Student: Which surface of the target, an AsnC family transcriptional regulator, does this 68-residue minibinder cover?

Target: MKNQTLQMNYNFDNSILRVDETDAKIIKLIQEDPSRSHSSIAREINISQPTVGIRIKKLKESGILQIQPGINFKNANIKLIMVHLGVKNPTKVLEMAKNCPLMLNAFKISGEYNVSIFLAGTNIRQLYTVVNHHFRANSEVQKVSMELITEFAKNFILPMVSESETLRPSLESGYDANCEFCKSS

Starting binder: MTEKQRRELKRDTLRNARLLLEAAREARDDPEKRAELREMAEQVFGFYADQLGEEFVEEAFKEVKKAL

Modelled complex:
């Protein structure tokens, strides 16, 4: 049995992330400290600074590496919950979620519930109000399960712009005039 | 509120209230975390008192108390 078959299996890491060993080391260092200079990275892994710069640029252009500031929901005063939905048209719900500032992300999933949402609010009572008003009462939503997060195993960082004049009222009210769910209610 | 919507709300209430208070008991070495979890549980019960009435809240509290 030739090593070529094992080569395919070992390319598993490269196939999945489409990166080589050097790129993986760069990604690890950036994940540990995104403010590290290219020269610092170059010294750590013993390659030239221009090479680090080229590799980082390529990783960013491919979309594999993205540096995005976010709110760490493990420590934030903003509450985050999961909402599971059984809906008639899960694709439509995902499209609507793309434009809702309170839905930090949404997923089509396999199973009895076919959409899952990360929903943000200022407190749990408000989040219950949002879920009840926008999902439970919505005829396109066949079933709802609201899951509270009591503990995070790790930091959980999602992009959220909470100081926007339009977003802050939405976070405080649980209503957004531009959100399809809010308008249809 | 339809009967289906009411059942879903009650199910979420009982499960979430139980989870929050159990997590608060488990966080006995972290007073700030315990206070946060208890406040969340109070908010859960407060919402349901507004929607379903005091008798539902008392029933839910008794069931959660049994689990603790």
């Amino acid at each position: 049995m030739k090593n070529q078959t094992l080569q395919m299996n070992y390319n598993f890491d490269n196939s999945i992330l489409r990166v080589d060993e050097t790129d993986a080391k760069i990604i690890k260092l950036i994940q540990e400290d995104p403010s590290r200079s290219h020269s610092s990275i170059a010294r750590e892994i013993n390659i030239s600074q221009p090479t680090v710069g080229i590799r980082i640029k390529k990783l960013k252009e491919s979309g594999i590496l993205q540096i995005q500031p976010g709110i760490n929901f493990k420590n934030a005063n903003i509450k985050l919950i999961m909402v599971h939905l059984g809906v008639k048209n899960p694709t439509k719900v995902l499209e609507m979620a793309k434009n809702c500032p309170l839905m930090l992300n949404a997923f089509k999933i396999s199973g009895e519930y076919n959409v899952s949402i990360f929903l943000a609010g200022t407190n749990i009572r408000q989040l219950y109000t949002v879920v009840n008003h926008h999902f439970r009462a919505n005829s396109e939503v066949q079933k709802v399960s609201m899951e509270l997060i009591t503990e995070f195993a790790k930091n959980f960082i999602l992009p959220m712009v909470s100081e926007s004049e339009t977003l802050r009222p939405s976070l405080e009210s649980g209503y957004d005039a531009n959100c399809e769910f809010c308008k249809s209610s | 509120m339809t009967e289906k919507q009411r059942r879903e709300l009650k199910r979420d209430t009982l499960r979430n209230a139980r989870l929050l208070l159990e997590a608060a008991r488990e966080a006995r070495d972290d007073p700030e975390k315990r206070a946060e979890l208890r406040e969340m549980a109070e908010q859960v019960f407060g919402f349901y008192a507004d929607q379903l009435g005091e008798e539902f809240v008392e029933e839910a509290f008794k069931e959660v108390k049994k689990a603790l």

Tutor: Its first two helices lie across a target helix bearing Ile124, Arg125, Tyr128 and Arg136, and along a strand and loop from Gln142 to Glu151. All structures and binding effects here are inferred by computation, not observed.

Student: What does A23W+Q43W+G46D do to the binder?

Tutor: Computed binding goes down. Originally, Ala23 rests on target Thr150, while Gln43 and Gly46 hydrogen-bond around target Ile124 and Arg125. The larger replacements may crowd these spots, but no reliable pose emerges.

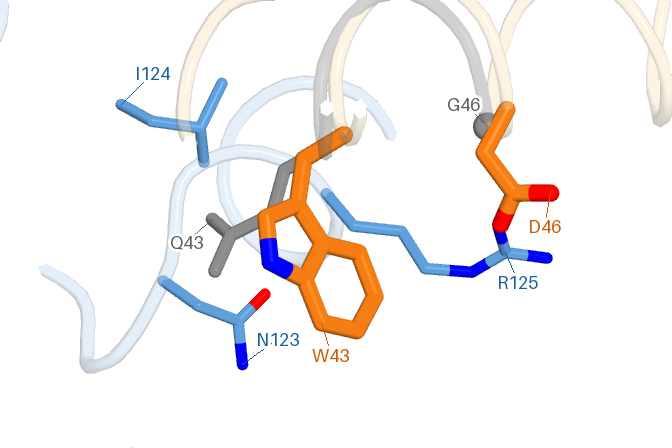
Q43W and G46D near target Asn123, Ile124 and Arg125, with old side chains gray, new ones orange and target residues blue. Here and below, any dashes link polar atoms that lie close in one sampled model; the discussion ignores those that don't recur across predictions.

Student: And Q43Y alone?

Tutor: It is predicted to destabilize the complex, and the pose is uncertain. Binder Gln43 hydrogen-bonds to the target backbone at Ile124 and Arg125, which an aromatic ring probably cannot reproduce.

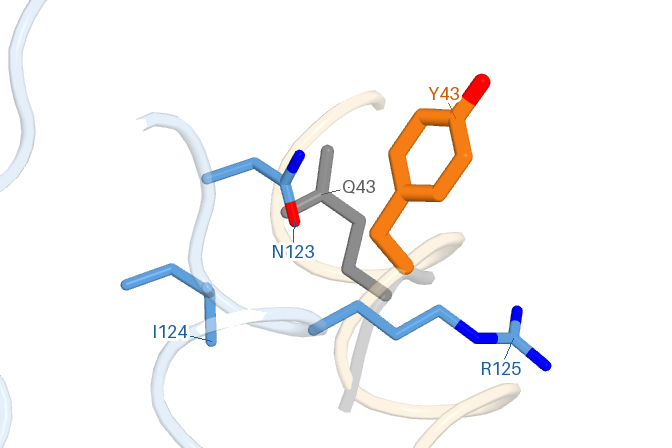
Q43Y laid onto the earlier pose, beside target Asn123, Ile124 and Arg125.

Student: How about L9Q+L20M+F47E?

Tutor: Computed binding drops, with no dependable pose. Binder Leu9 and Phe47 start against target Tyr128, and Leu20 against target Leu148. Losing nonpolar cover is a plausible cause, though no single mutation can be blamed.

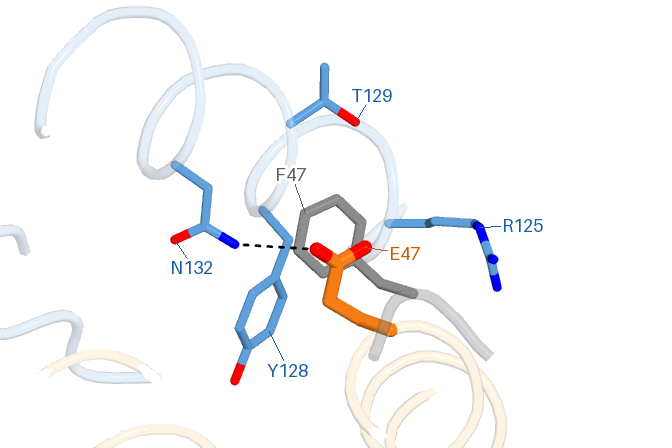
F47E among target Arg125, Tyr128, Thr129 and Asn132.

Student: What happens with V44D?

Tutor: Computed binding falls sharply. Binder Val44 sits against target Tyr128. The new pose is unresolved, but burying a carboxylate there would probably cost its surrounding water with little in return.

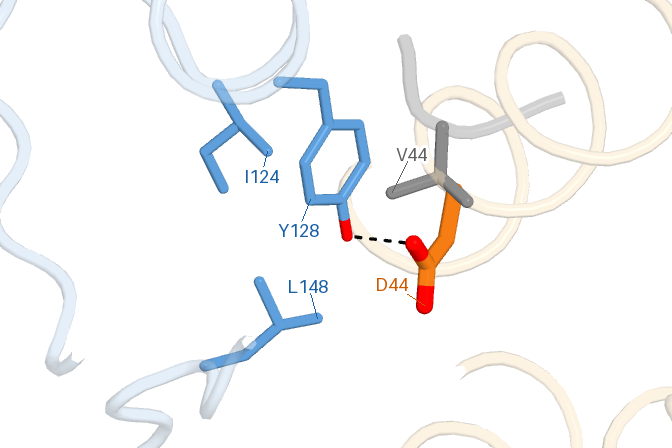
V44D near target Ile124, Tyr128 and Leu148.

Student: And N16F+E36L+Y48N?

Tutor: These are predicted to destabilize the complex, leaving its arrangement unclear. Phenylalanine cannot replace binder Asn16's hydrogen bonds to target Tyr128 and the Met146 backbone, nor leucine Glu36's salt bridge to target Lys79. Binder Tyr48 has no lasting contact to lose.

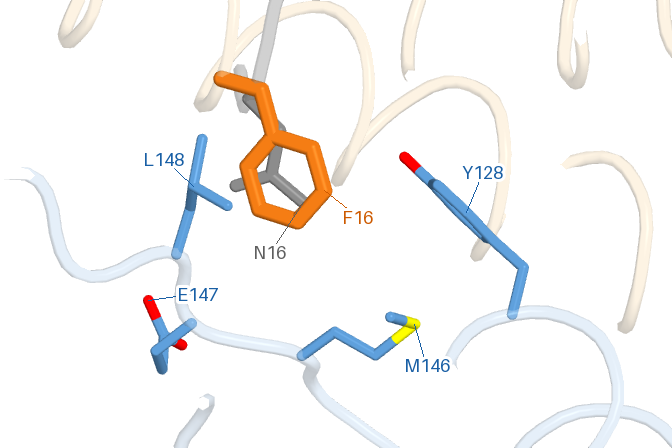
N16F beside target Tyr128, Met146, Glu147 and Leu148.

Student: What about V57A, in the binder's third helix?

Tutor: Computed binding goes up greatly, making this the working design. Neither side chain steadily touches the target, so direct contacts don't explain it. The helices may settle differently: binder Leu9 shifts from target Tyr128 to Arg136, and binder Leu19 reaches target Leu148.

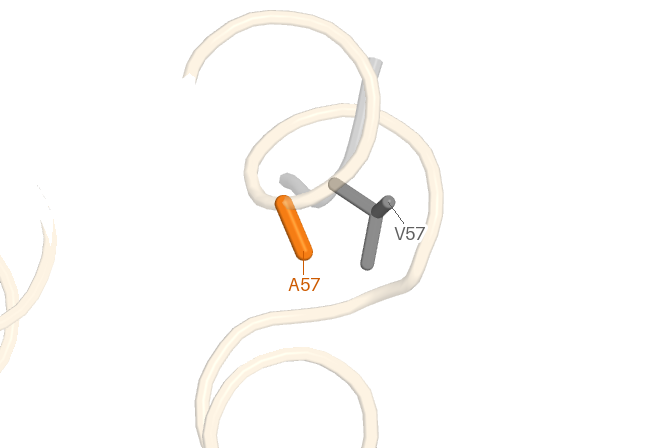
V57A, with no target residue close enough to draw.

Student: What does R7E+G46D do on top of that?

Tutor: It sends computed binding down. Binder position 7 stays off the target, while Asp46 hydrogen-bonds through its backbone to target Arg125 without forming a salt bridge. The new contacts of binder Leu9 and Leu19 disappear, which may contribute.

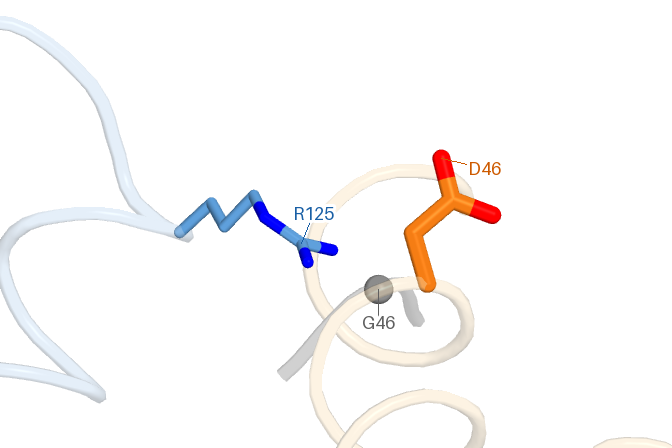
G46D beside target Arg125.

Student: And Q43E?

Tutor: The mutation is predicted to destabilize the complex. Binder Glu43 retains the hydrogen bond to target Ile124's backbone, adds one to Asn123 and forms a salt bridge with Lys79. Those gains don't explain the result; perhaps partly burying a charge costs more than they repay.

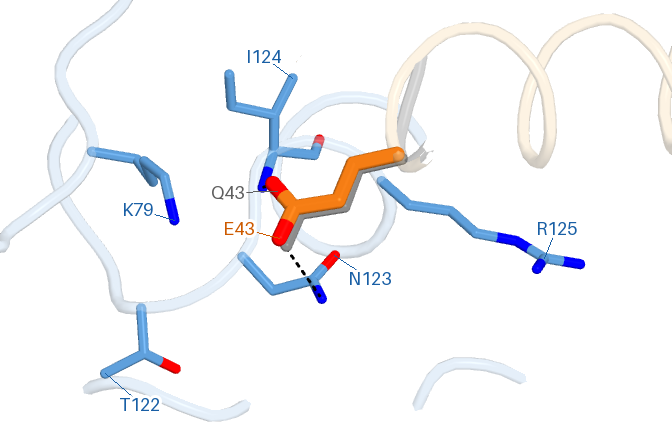
Q43E among target Lys79, Thr122, Asn123, Ile124 and Arg125.

Student: How does L9D+N16I+Y48V fare?

Tutor: Computed binding plunges, and no trustworthy pose remains. In the working design, binder Leu9 leans on target Arg136, and Asn16 and Tyr48 both meet target Tyr128. Lost hydrogen bonding at 16 and lost packing at 9 and 48 could all matter.

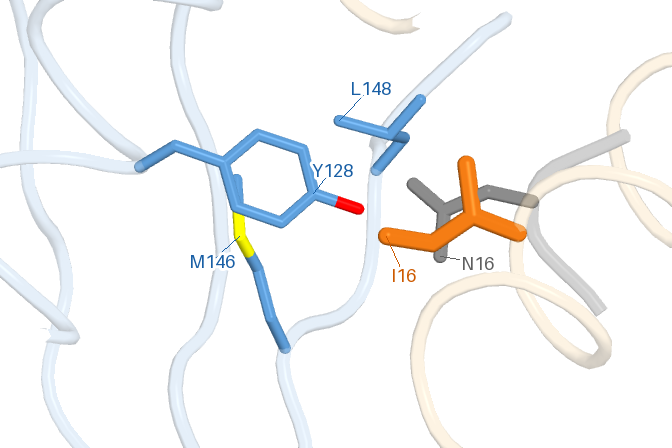
N16I near target Tyr128, Met146 and Leu148.

Student: What about L9I+M40Y?

Tutor: The pair is predicted to destabilize the complex strongly. Binder Ile9 still meets target Arg136. Tyr40 keeps methionine's contact with target Ile124, adds Lys79, Leu148 and Thr150, and hydrogen-bonds to the Ile149 backbone. The contacts offer no explanation, though the ring might strain the fit.

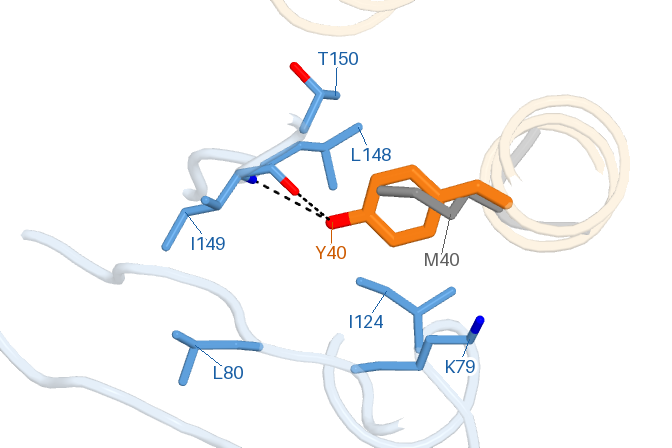
M40Y among target Lys79, Leu80, Ile124, Leu148, Ile149 and Thr150.

Student: And Q5Y+N16H+G46D?

Tutor: Down goes computed binding, by a lot. Binder His16 preserves asparagine's hydrogen bonds, and Asp46 only grazes target Arg125. Tyr5 loses glutamine's bond to target Arg136's backbone, and binder Lys4 loses its bond to target Gln142. Added bulk may displace the first helix.

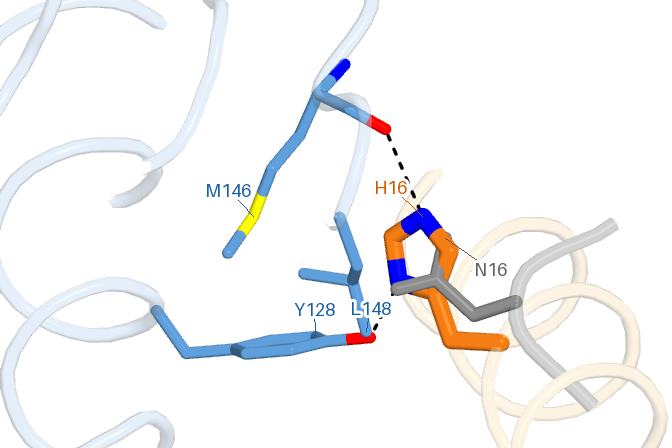
N16H beside target Tyr128, Met146 and Leu148.

Student: What does L19A+E26K do?

Tutor: It is predicted to stabilize the complex and becomes the working design. Binder Glu26 sits near the like-charged target Glu151, whereas Lys26 forms a salt bridge with it. That plausibly outweighs Ala19 giving up most of leucine's packing on target Leu148 and Thr150, though the mutations aren't separated.

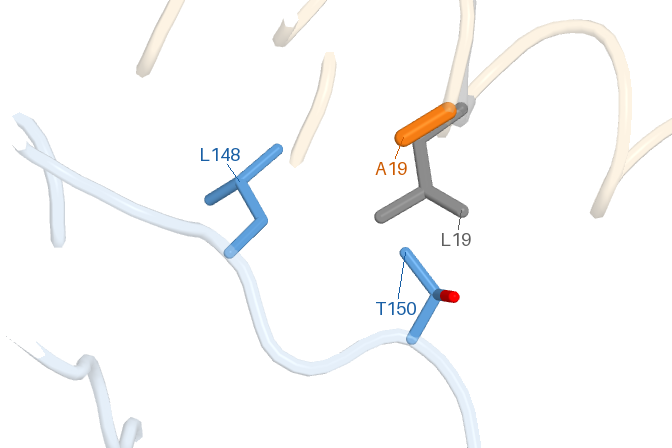
L19A near target Leu148 and Thr150.

Student: And Q5T+V44A+Y48F?

Tutor: Computed binding goes up, so these join the working design. Binder Thr5 still touches target Arg136, without the hydrogen bond. Ala44 only brushes target Ile124 and Tyr128, while Phe48 keeps the ring contact with Tyr128. Trimming may let the binder seat better, since its Arg11 and Asp12 regain bonds to the target backbone at Val144 and Met146.

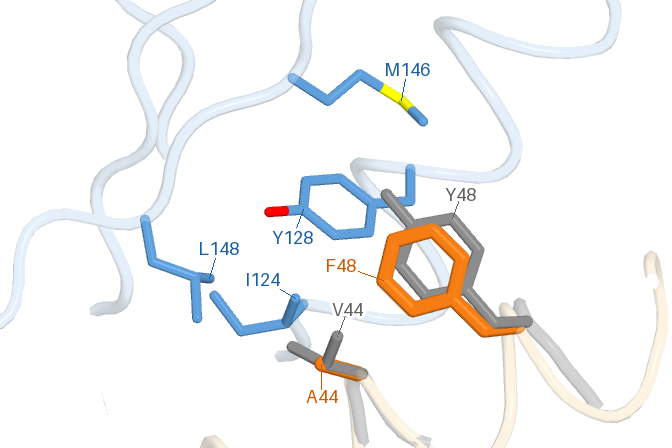
V44A and Y48F near target Ile124, Tyr128, Met146 and Leu148.

Student: How about A19F+F47D?

Tutor: The complex is predicted to be greatly destabilized. Binder Phe19 packs against target Thr150, but Ala23 loses that contact. Phe47 spans target Arg125, Tyr128, Thr129, Asn132 and Met146; Asp47 merely touches Tyr128 and hydrogen-bonds to Asn132. Losing that broad cover is the likelier cause.

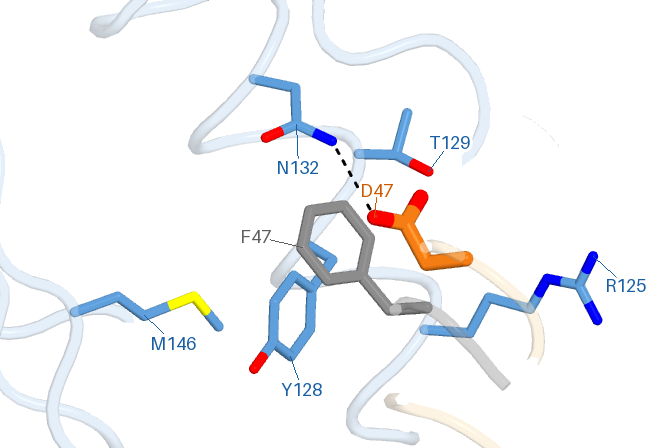
F47D among target Arg125, Tyr128, Thr129, Asn132 and Met146.

Student: What happens with R11K+D12M?

Tutor: Computed binding is essentially unchanged, and the working design stays. Binder positions 11 and 12 lose their hydrogen bonds to target Tyr113, Val144 and Met146. Met12 packing along the strand may compensate, as may binder Arg15 regaining its salt bridge to target Glu147.

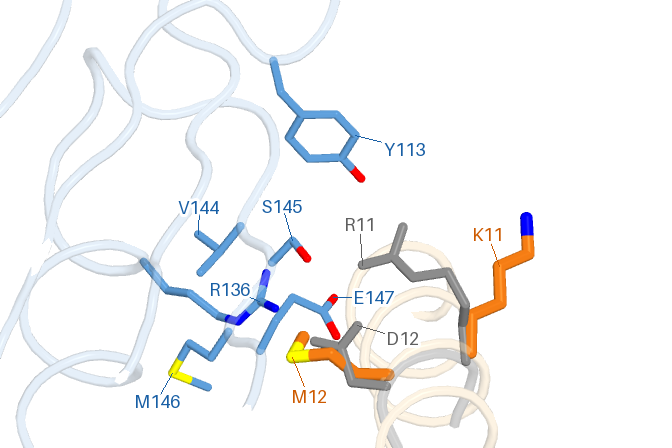
R11K and D12M near target Tyr113, Arg136 and Val144 through Glu147.

Student: And R11Q+R15V+G46E?

Tutor: Computed binding declines. Binder Gln11 loses arginine's hydrogen bonds, Val15 scarcely reaches target Glu147, and Glu46 touches target Arg125 without a salt bridge. Unlike Arg15, valine cannot compensate by pairing with Glu147, which may matter.

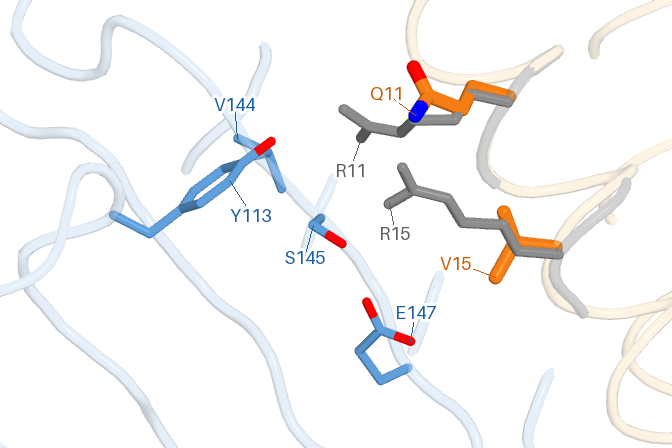
R11Q and R15V near target Tyr113, Val144, Ser145 and Glu147.

Student: Which design comes out best overall?

Tutor: The one carrying Q5T+L19A+E26K+V44A+Y48F+V57A, whose computed binding is far above the start's, with a confidently modelled interface.

Final binder: MTEKTRRELKRDTLRNARALLEAARKARDDPEKRAELREMAEQAFGFFADQLGEEFAEEAFKEVKKAL

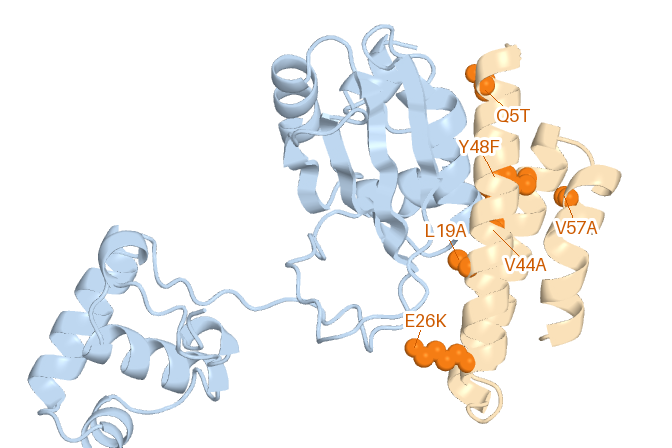
The final complex, with the target pale blue, the binder pale orange and changed side chains as orange spheres.

Student: So what does this target want from a binder?

Tutor: The predictions favor nonpolar cover around target Tyr128 and Leu148, from binder Phe47, Phe48, Leu20 and Met40, with a small, uncharged residue at 44. They favor neutral amides at binder positions 16 and 43, hydrogen-bonding to the target backbone. Around the edge, they favor complementary charges: binder Lys26, Glu8, Glu39 and Asp50 opposite target Glu151, Arg136, Lys79 and Arg125. Away from the interface, alanine at binder position 57 is strongly favored over valine.

They disfavor acids at binder positions 43 and 44, and tyrosine at 43. Acids at 46 or 47, replacements for Asn16 and tyrosine at 40 also accompany lower computed binding, though only alongside other mutations. Extra contacts alone do not promise a better prediction.